The target was a phosphoribosyltransferase domain-containing protein from Katanobacteria.

Target sequence: MNKINYSLEEFHRDCHILSTQIINDYQPTSIVMLVRGGIPVGAWIAQSFQTKYIYTSACVPSGGVNGKVLFISDICRSAETIRKVFNNTLSKEIHVTYKLACIHYSPTESDLVPDFYVREISPDDWIHYPWEFMV

Starting nanobody, numbered sequentially along the chain: QVQLQESGGGLVQAGGSLRLSCAASGRTFGINNMGWYRQAPGKERELVATITSGGLILYADSVRGRFTIARDNAKNTVYLQMNSLNPEDTAVYYCNAAFDIPGTPEFEDYWGQGTQVTVSS

All complexes described here were modelled, so both the structures and the binding outcomes are predictions rather than measurements.

## Design 1: Thr52 to Ser

Editing the binder's Thr52 to Ser, in CDR2, improved predicted binding. Both side chains rested against the target's Tyr98, so threonine's extra methyl group was not needed for that contact. Elsewhere, binder Asp100 gained a hydrogen bond to target Thr97. The smaller residue may have let the binder settle more comfortably, and this design became the parent sequence.

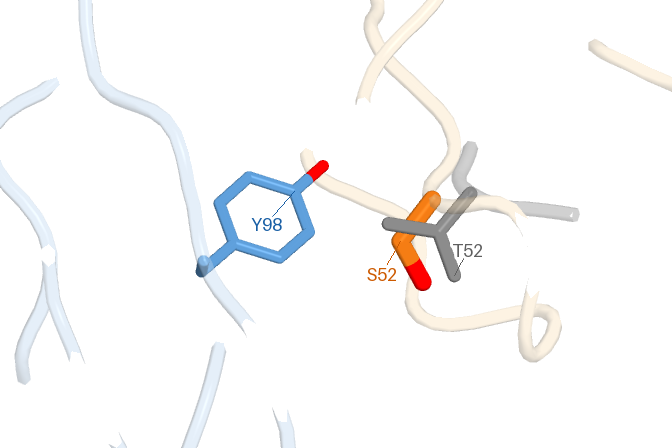
Thr52 to Ser beside target Tyr98, with the old side chain in gray, the new one in orange and the target in blue. In every panel, a dashed line is a polar contact in that particular model; the text goes by what most predictions agree on, which may be fewer bonds.

## Design 2: Glu106 to Tyr

Changing Glu106 to Tyr in CDR3 left predicted binding essentially unchanged, and the parent sequence was kept. Either residue hydrogen-bonded to target Lys68 through its backbone, which probably explains why an acid could be exchanged for an aromatic ring with so little effect.

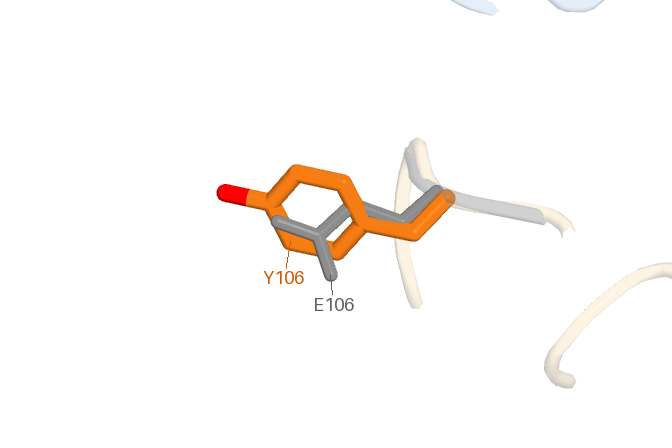
Glu106 to Tyr, with no target residue near enough to be drawn.

## Design 3: Asp109 to Lys

With Asp109 to Lys, a charge reversal in CDR3, computed binding stayed about level. Aspartate had touched and hydrogen-bonded to target His95, whereas lysine lay against target Ile94 and bonded to its backbone. The new contacts may simply have offset the lost ones. The edit was not carried forward.

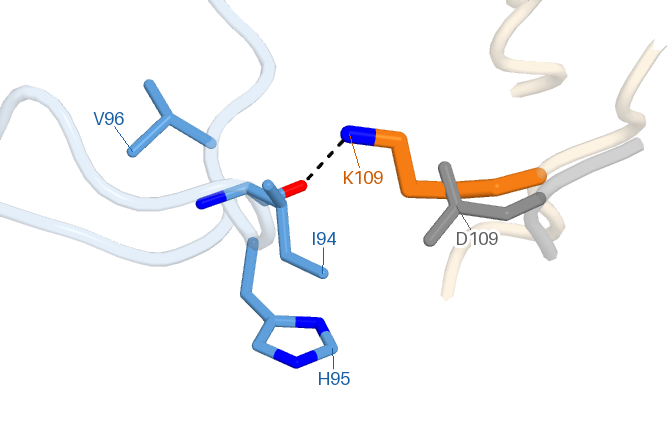
Asp109 to Lys near target Ile94, His95 and Val96.

## Design 4: Glu106 to Asp

Shortening the binder's Glu106 to Asp made no appreciable difference to predicted affinity. The backbone bond to target Lys68 persisted, again suggesting that this side chain mattered little. Binder Tyr37 gained a hydrogen bond to target His95 without evident benefit, and the parent sequence stayed as it was.

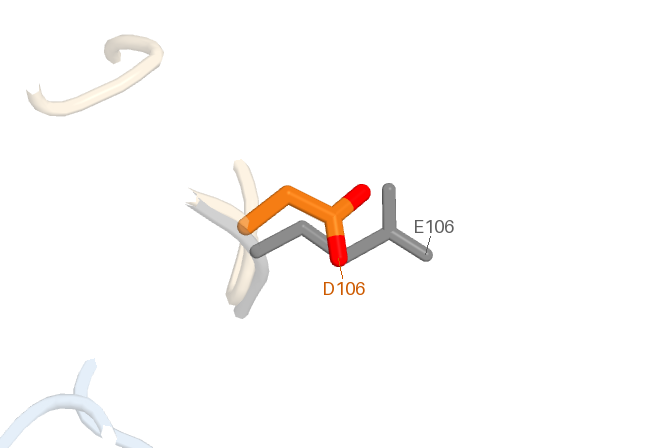
Glu106 to Asp, with no target residue within drawing distance.

## Design 5: Ser52 to Met

The modelled interface deteriorated sharply when the binder's Ser52 was edited to Met. Serine had touched only Tyr98 on the target, while methionine also reached Leu90, Val96 and Thr97, and binder Phe107 gained contact with target Lys68.

The losses appeared in CDR1. Binder Asn32 gave up its hydrogen bond to the backbone of target Tyr98 and its contact with target Lys99, and binder Asn33 no longer lay against that tyrosine. The longer side chain seems to have made its contacts by displacing more useful ones. Serine was retained.

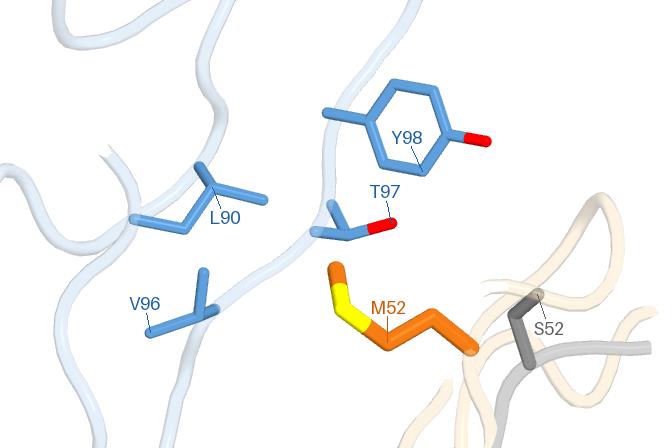
Ser52 to Met among target Leu90, Val96, Thr97 and Tyr98, with the old binder laid onto the new pose.

## Design 6: Positions 52, 58, 103 and 104

This design combined Ser52 to Tyr, Leu58 to Lys, Gly103 to Tyr and Thr104 to Ile, and predicted affinity fell steeply. The binder could no longer be placed reliably, so its new contacts were unknown. In the parent sequence, Ser52 had met target Tyr98, and Leu58 had rested on target Asn87, Leu90 and Lys92. Bulk at the former site or charge at the latter could have interfered, but no edit could be blamed individually. None was kept.

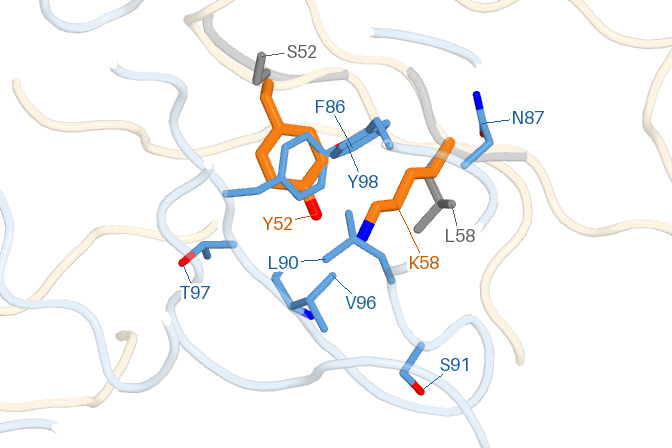
Leu58 to Lys and Ser52 to Tyr, laid onto the earlier pose near target Phe86, Asn87, Leu90 and Tyr98.

## Design 7: Thr104 to Pro

The CDR3 edit Thr104 to Pro greatly reduced predicted binding and was dropped. Threonine's backbone had hydrogen-bonded to target Lys68, and with proline no dependable binding arrangement emerged. Proline lacks an amide hydrogen and restricts backbone angles, so it may have prevented the loop from taking the shape that this contact required.

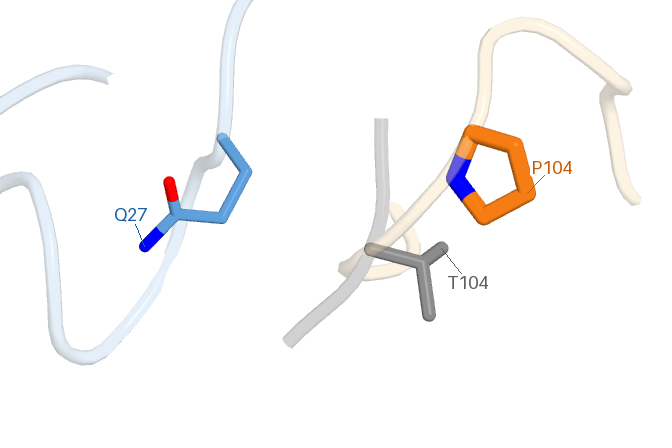
Thr104 to Pro, superimposed on the earlier pose beside target Gln27.

## Design 8: Ser52 to Asp

Computed binding went far down with the binder edit Ser52 to Asp. Aspartate preserved the contact with target Tyr98 but brought a negative charge close to target Asp115. Repulsion was a likely cause, perhaps along with the cost of stripping water from a carboxylate. Taken with the threonine and methionine results, this suggested a site suited to a small, uncharged residue, and serine stayed.

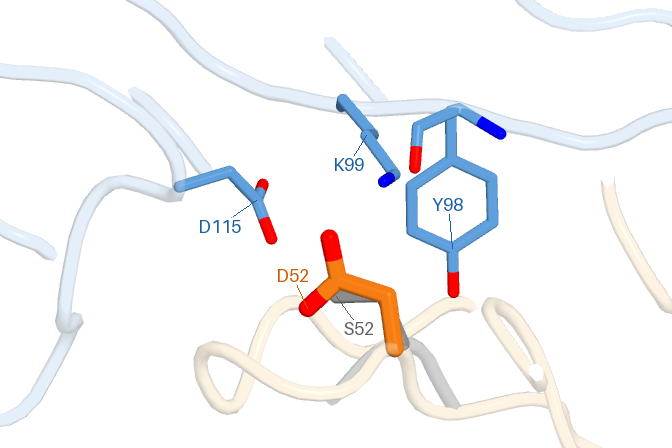
Ser52 to Asp with target Tyr98, Lys99 and Asp115.

## Design 9: Positions 52, 55, 100 and 107

Ser52 to Tyr, Gly55 to Ala, Asp100 to Tyr and Phe107 to Tyr together caused a large fall in predicted affinity. The binder's placement became uncertain, and the parent sequence was retained. Binder Asp100 had formed a salt bridge with target Lys99, which a neutral tyrosine could not reproduce, and binder Phe107 had covered target Gly67, His95, Val96 and Thr97. Crowding at position 52 was again plausible, although the effects could not be separated.

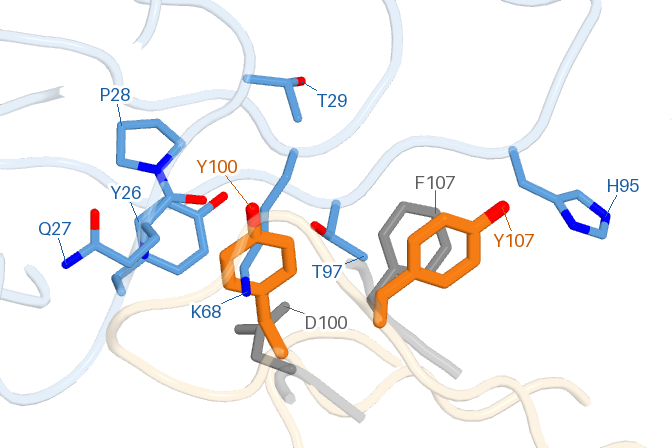
Asp100 to Tyr and Phe107 to Tyr, laid onto the earlier pose near target Tyr26, Lys68, His95 and Thr97.

## Design 10: Ser53 to Arg

Predicted affinity rose with Ser53 to Arg in CDR2, and this design became the parent sequence. Serine's hydrogen bond to target Asp115 disappeared, and arginine found no lasting partner, so the local contacts did not explain the gain. However, binder Asn32 and Asn33 both acquired hydrogen bonds to target Thr97. A small adjustment of the binder, or longer-range attraction between arginine and the target's aspartate, may have contributed.

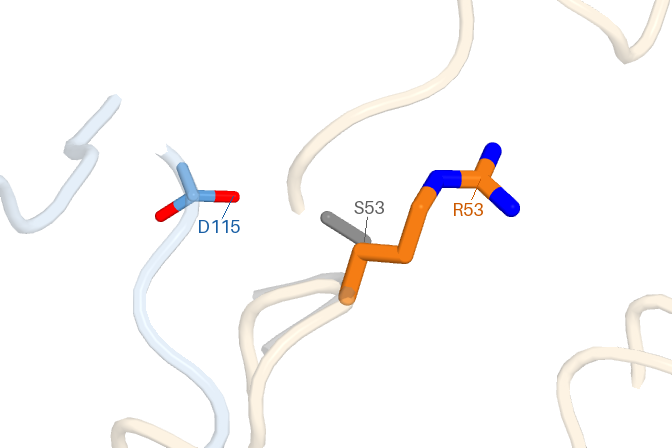
Ser53 to Arg beside target Asp115.

## Design 11: Positions 33, 58, 101 and 103

When Asn33 to Ile, Leu58 to Tyr, Ile101 to Glu and Gly103 to Leu were made together, the modelled interface deteriorated severely. No trustworthy pose remained, and the edits were discarded. Binder Asn33 had hydrogen-bonded to target Thr97 and the backbone of target Val96, which isoleucine's hydrocarbon side chain could not do. That was one possible cause, alongside the added bulk and charge at the other positions.

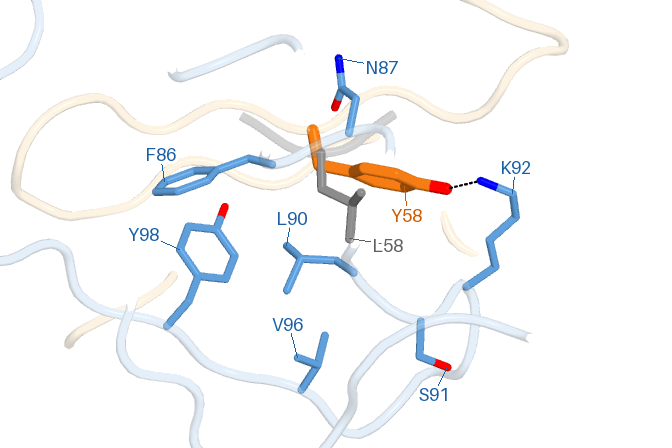
Leu58 to Tyr near target Phe86, Asn87, Leu90, Lys92 and Tyr98.

## Design 12: Asn33 to Ser

On its own, Asn33 to Ser in CDR1 reduced predicted binding. Serine still touched target Tyr98 but lost the hydrogen bonds to target Val96 and Thr97. Although polar, it was probably too short to reach the partners of asparagine's amide. The parent sequence kept Asn33.

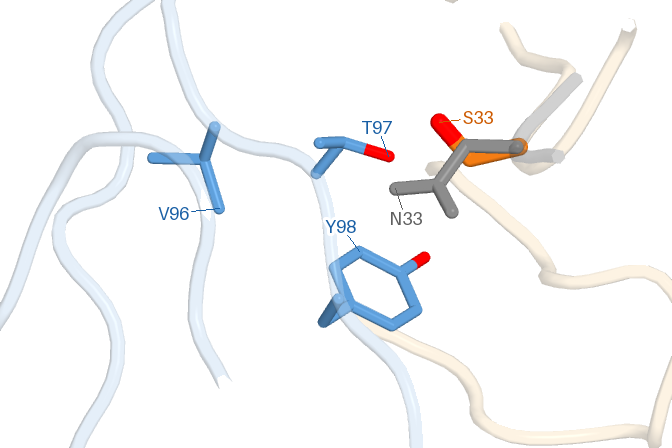
Asn33 to Ser against target Val96, Thr97 and Tyr98.

## Design 13: Positions 58, 96, 100 and 103

The binder edits Leu58 to Arg, Asn96 to Pro, Asp100 to Ala and Gly103 to Leu sent computed binding sharply down. Arginine only grazed the target around Leu90 and Lys92, where leucine had sat closely. Ala100 lost the salt bridge to target Lys99, and neither it nor Leu103 held a stable contact.

The whole binder shifted, bringing its Pro96 and Ala98 against target Ile94 while its Asn32 let go of target Thr97, Tyr98 and Lys99. The new contacts apparently could not make up for the old, though no single edit was isolated as the cause. The set was not adopted.

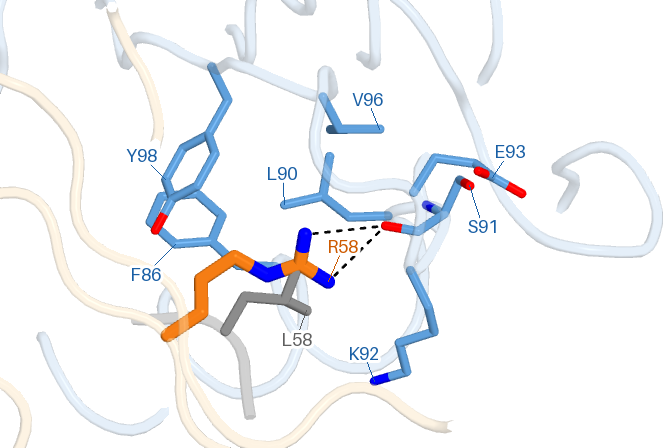
Leu58 to Arg near target Leu90, Ser91, Lys92 and Tyr98.

## Design 14: Positions 55, 98, 103 and 105

With Gly55 to Asn, Ala98 to Thr, Gly103 to Ala and Pro105 to Thr in the binder, the modelled interface improved. Asn55 kept glycine's backbone bond to target Arg83 and added a hydrogen bond to the backbone of target Asp111. Thr98 pressed against and hydrogen-bonded to target Thr97, which alanine had scarcely reached. Thr105 made fuller contact with target Gln27 and Thr29, while Ala103 remained at the fringe.

Elsewhere, binder Thr50 and Leu58 gained contact with target Tyr98 and Phe86 respectively, and binder Asn33 sat less closely against target Thr97. The added hydrogen bonds were a plausible source of the gain, but the credit belonged to the group. All four edits entered the parent sequence.

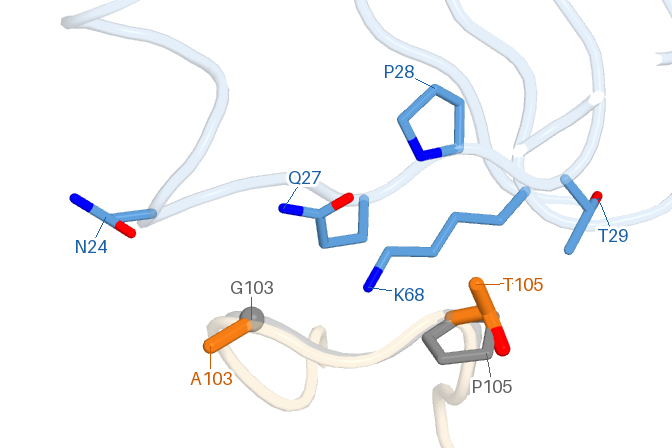
Pro105 to Thr and Gly103 to Ala near target Asn24, Gln27, Thr29 and Lys68.

## Design 15: Thr104 to Arg

Predicted binding was about the same after the binder edit Thr104 to Arg, so threonine stayed. The backbone bond to target Lys68 survived despite the much larger, charged side chain. Set beside the proline result, this suggested that the position depended mainly on its backbone.

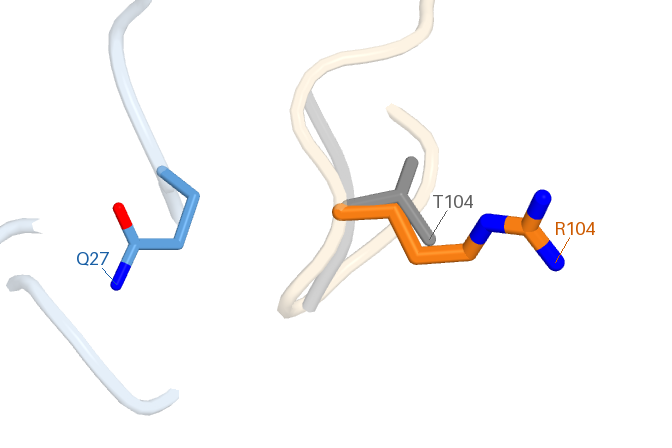
Thr104 to Arg beside target Gln27.

## Design 16: Thr105 to Pro

Reverting the binder's Thr105 to Pro left computed binding roughly where it was. Proline only brushed target Gln27 and Thr29, and binder Tyr59 lost a backbone hydrogen bond to target Asn87. Threonine's closer fit therefore seemed unnecessary for the gain in design 14. Proline was also tolerated here, just one residue from where it had been so disruptive. The parent sequence retained Thr105.

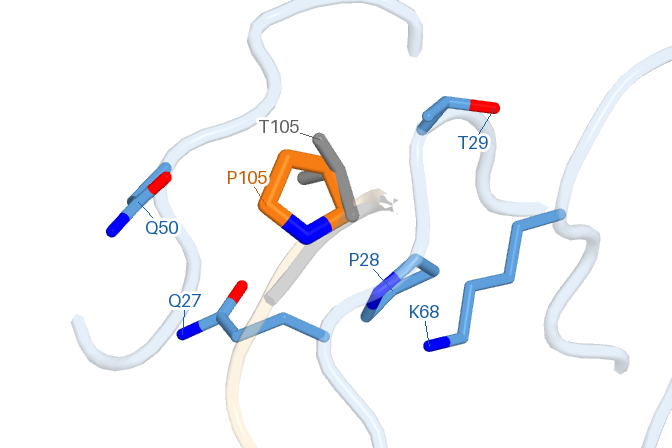
Thr105 to Pro with target Gln27, Pro28, Thr29, Gln50 and Lys68.

## Design 17: Asn32 to Glu

Editing Asn32 to Glu in CDR1 made predicted affinity fall a long way. Asparagine had hydrogen-bonded to target Thr97 and the backbone of target Tyr98. Glutamate exchanged these bonds for a salt bridge with target Lys99 and came close to the like-charged target Asp115.

Meanwhile, binder Asp100 lost its own bridge to that lysine and paired with target Lys68, near the negative target Asp25. The new salt bridge thus appeared merely to replace an existing one, at the price of lost hydrogen bonds and added repulsion. The edit was not kept.

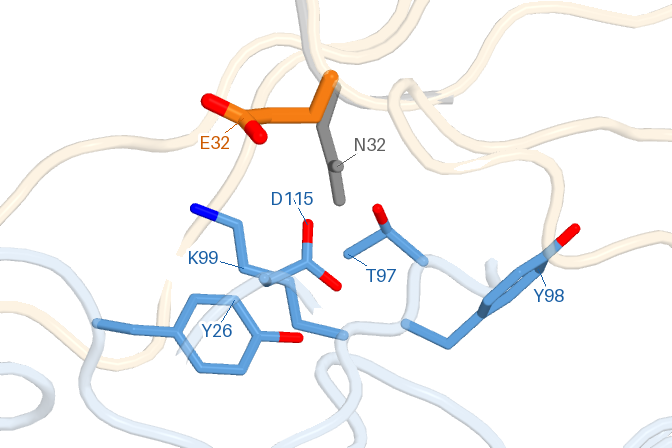
Asn32 to Glu among target Tyr26, Thr97, Tyr98, Lys99 and Asp115.

## What the predictions favored

Design 14 was the best overall, with predicted binding greatly improved over the starting nanobody and a confidently modelled interface. It carried Thr52 to Ser, Ser53 to Arg, Gly55 to Asn, Ala98 to Thr, Gly103 to Ala and Pro105 to Thr.

Its sequence: QVQLQESGGGLVQAGGSLRLSCAASGRTFGINNMGWYRQAPGKERELVATISRGNLILYADSVRGRFTIARDNAKNTVYLQMNSLNPEDTAVYYCNATFDIPATTEFEDYWGQGTQVTVSS

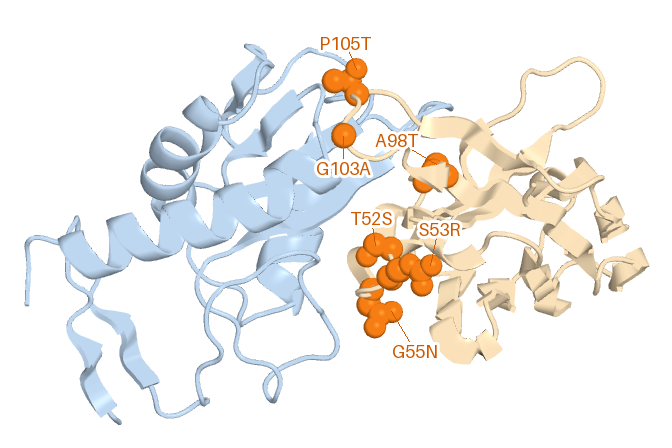
The whole final complex, with the target in pale blue, the binder in pale orange and the side chains that differ from the start as orange spheres.

The predictions favored a binder fitted closely to the target strand from Thr97 to Lys99. The clearest preferences were for asparagines at binder positions 32 and 33, whose neutral amides could hydrogen-bond along that strand, and a small, uncharged serine at 52 beside target Tyr98. Arginine was preferred to serine at binder position 53, for uncertain reasons, while the polar Asn55 and Thr98 were supported only as part of a group.

Around this core, the best model placed the binder's hydrophobic Leu58 against target Phe86 and Leu90, its acidic Asp100 against target Lys99, and its aromatic Phe107 over target His95 to Thr97. These positions were edited only in combinations, so their individual importance remained an inference. CDR3 also held target Lys68 through the backbones of residues 101, 104 and 106, and some side-chain variation was tolerated at 104, 105, 106 and 109.

The predictions argued against bulk at binder position 52, acids at 32 or 52 near target Asp115, a shorter side chain at 33 and proline at 104. Above all, they disfavored new contacts that cost the binder its hydrogen bonds to the target strand around Tyr98.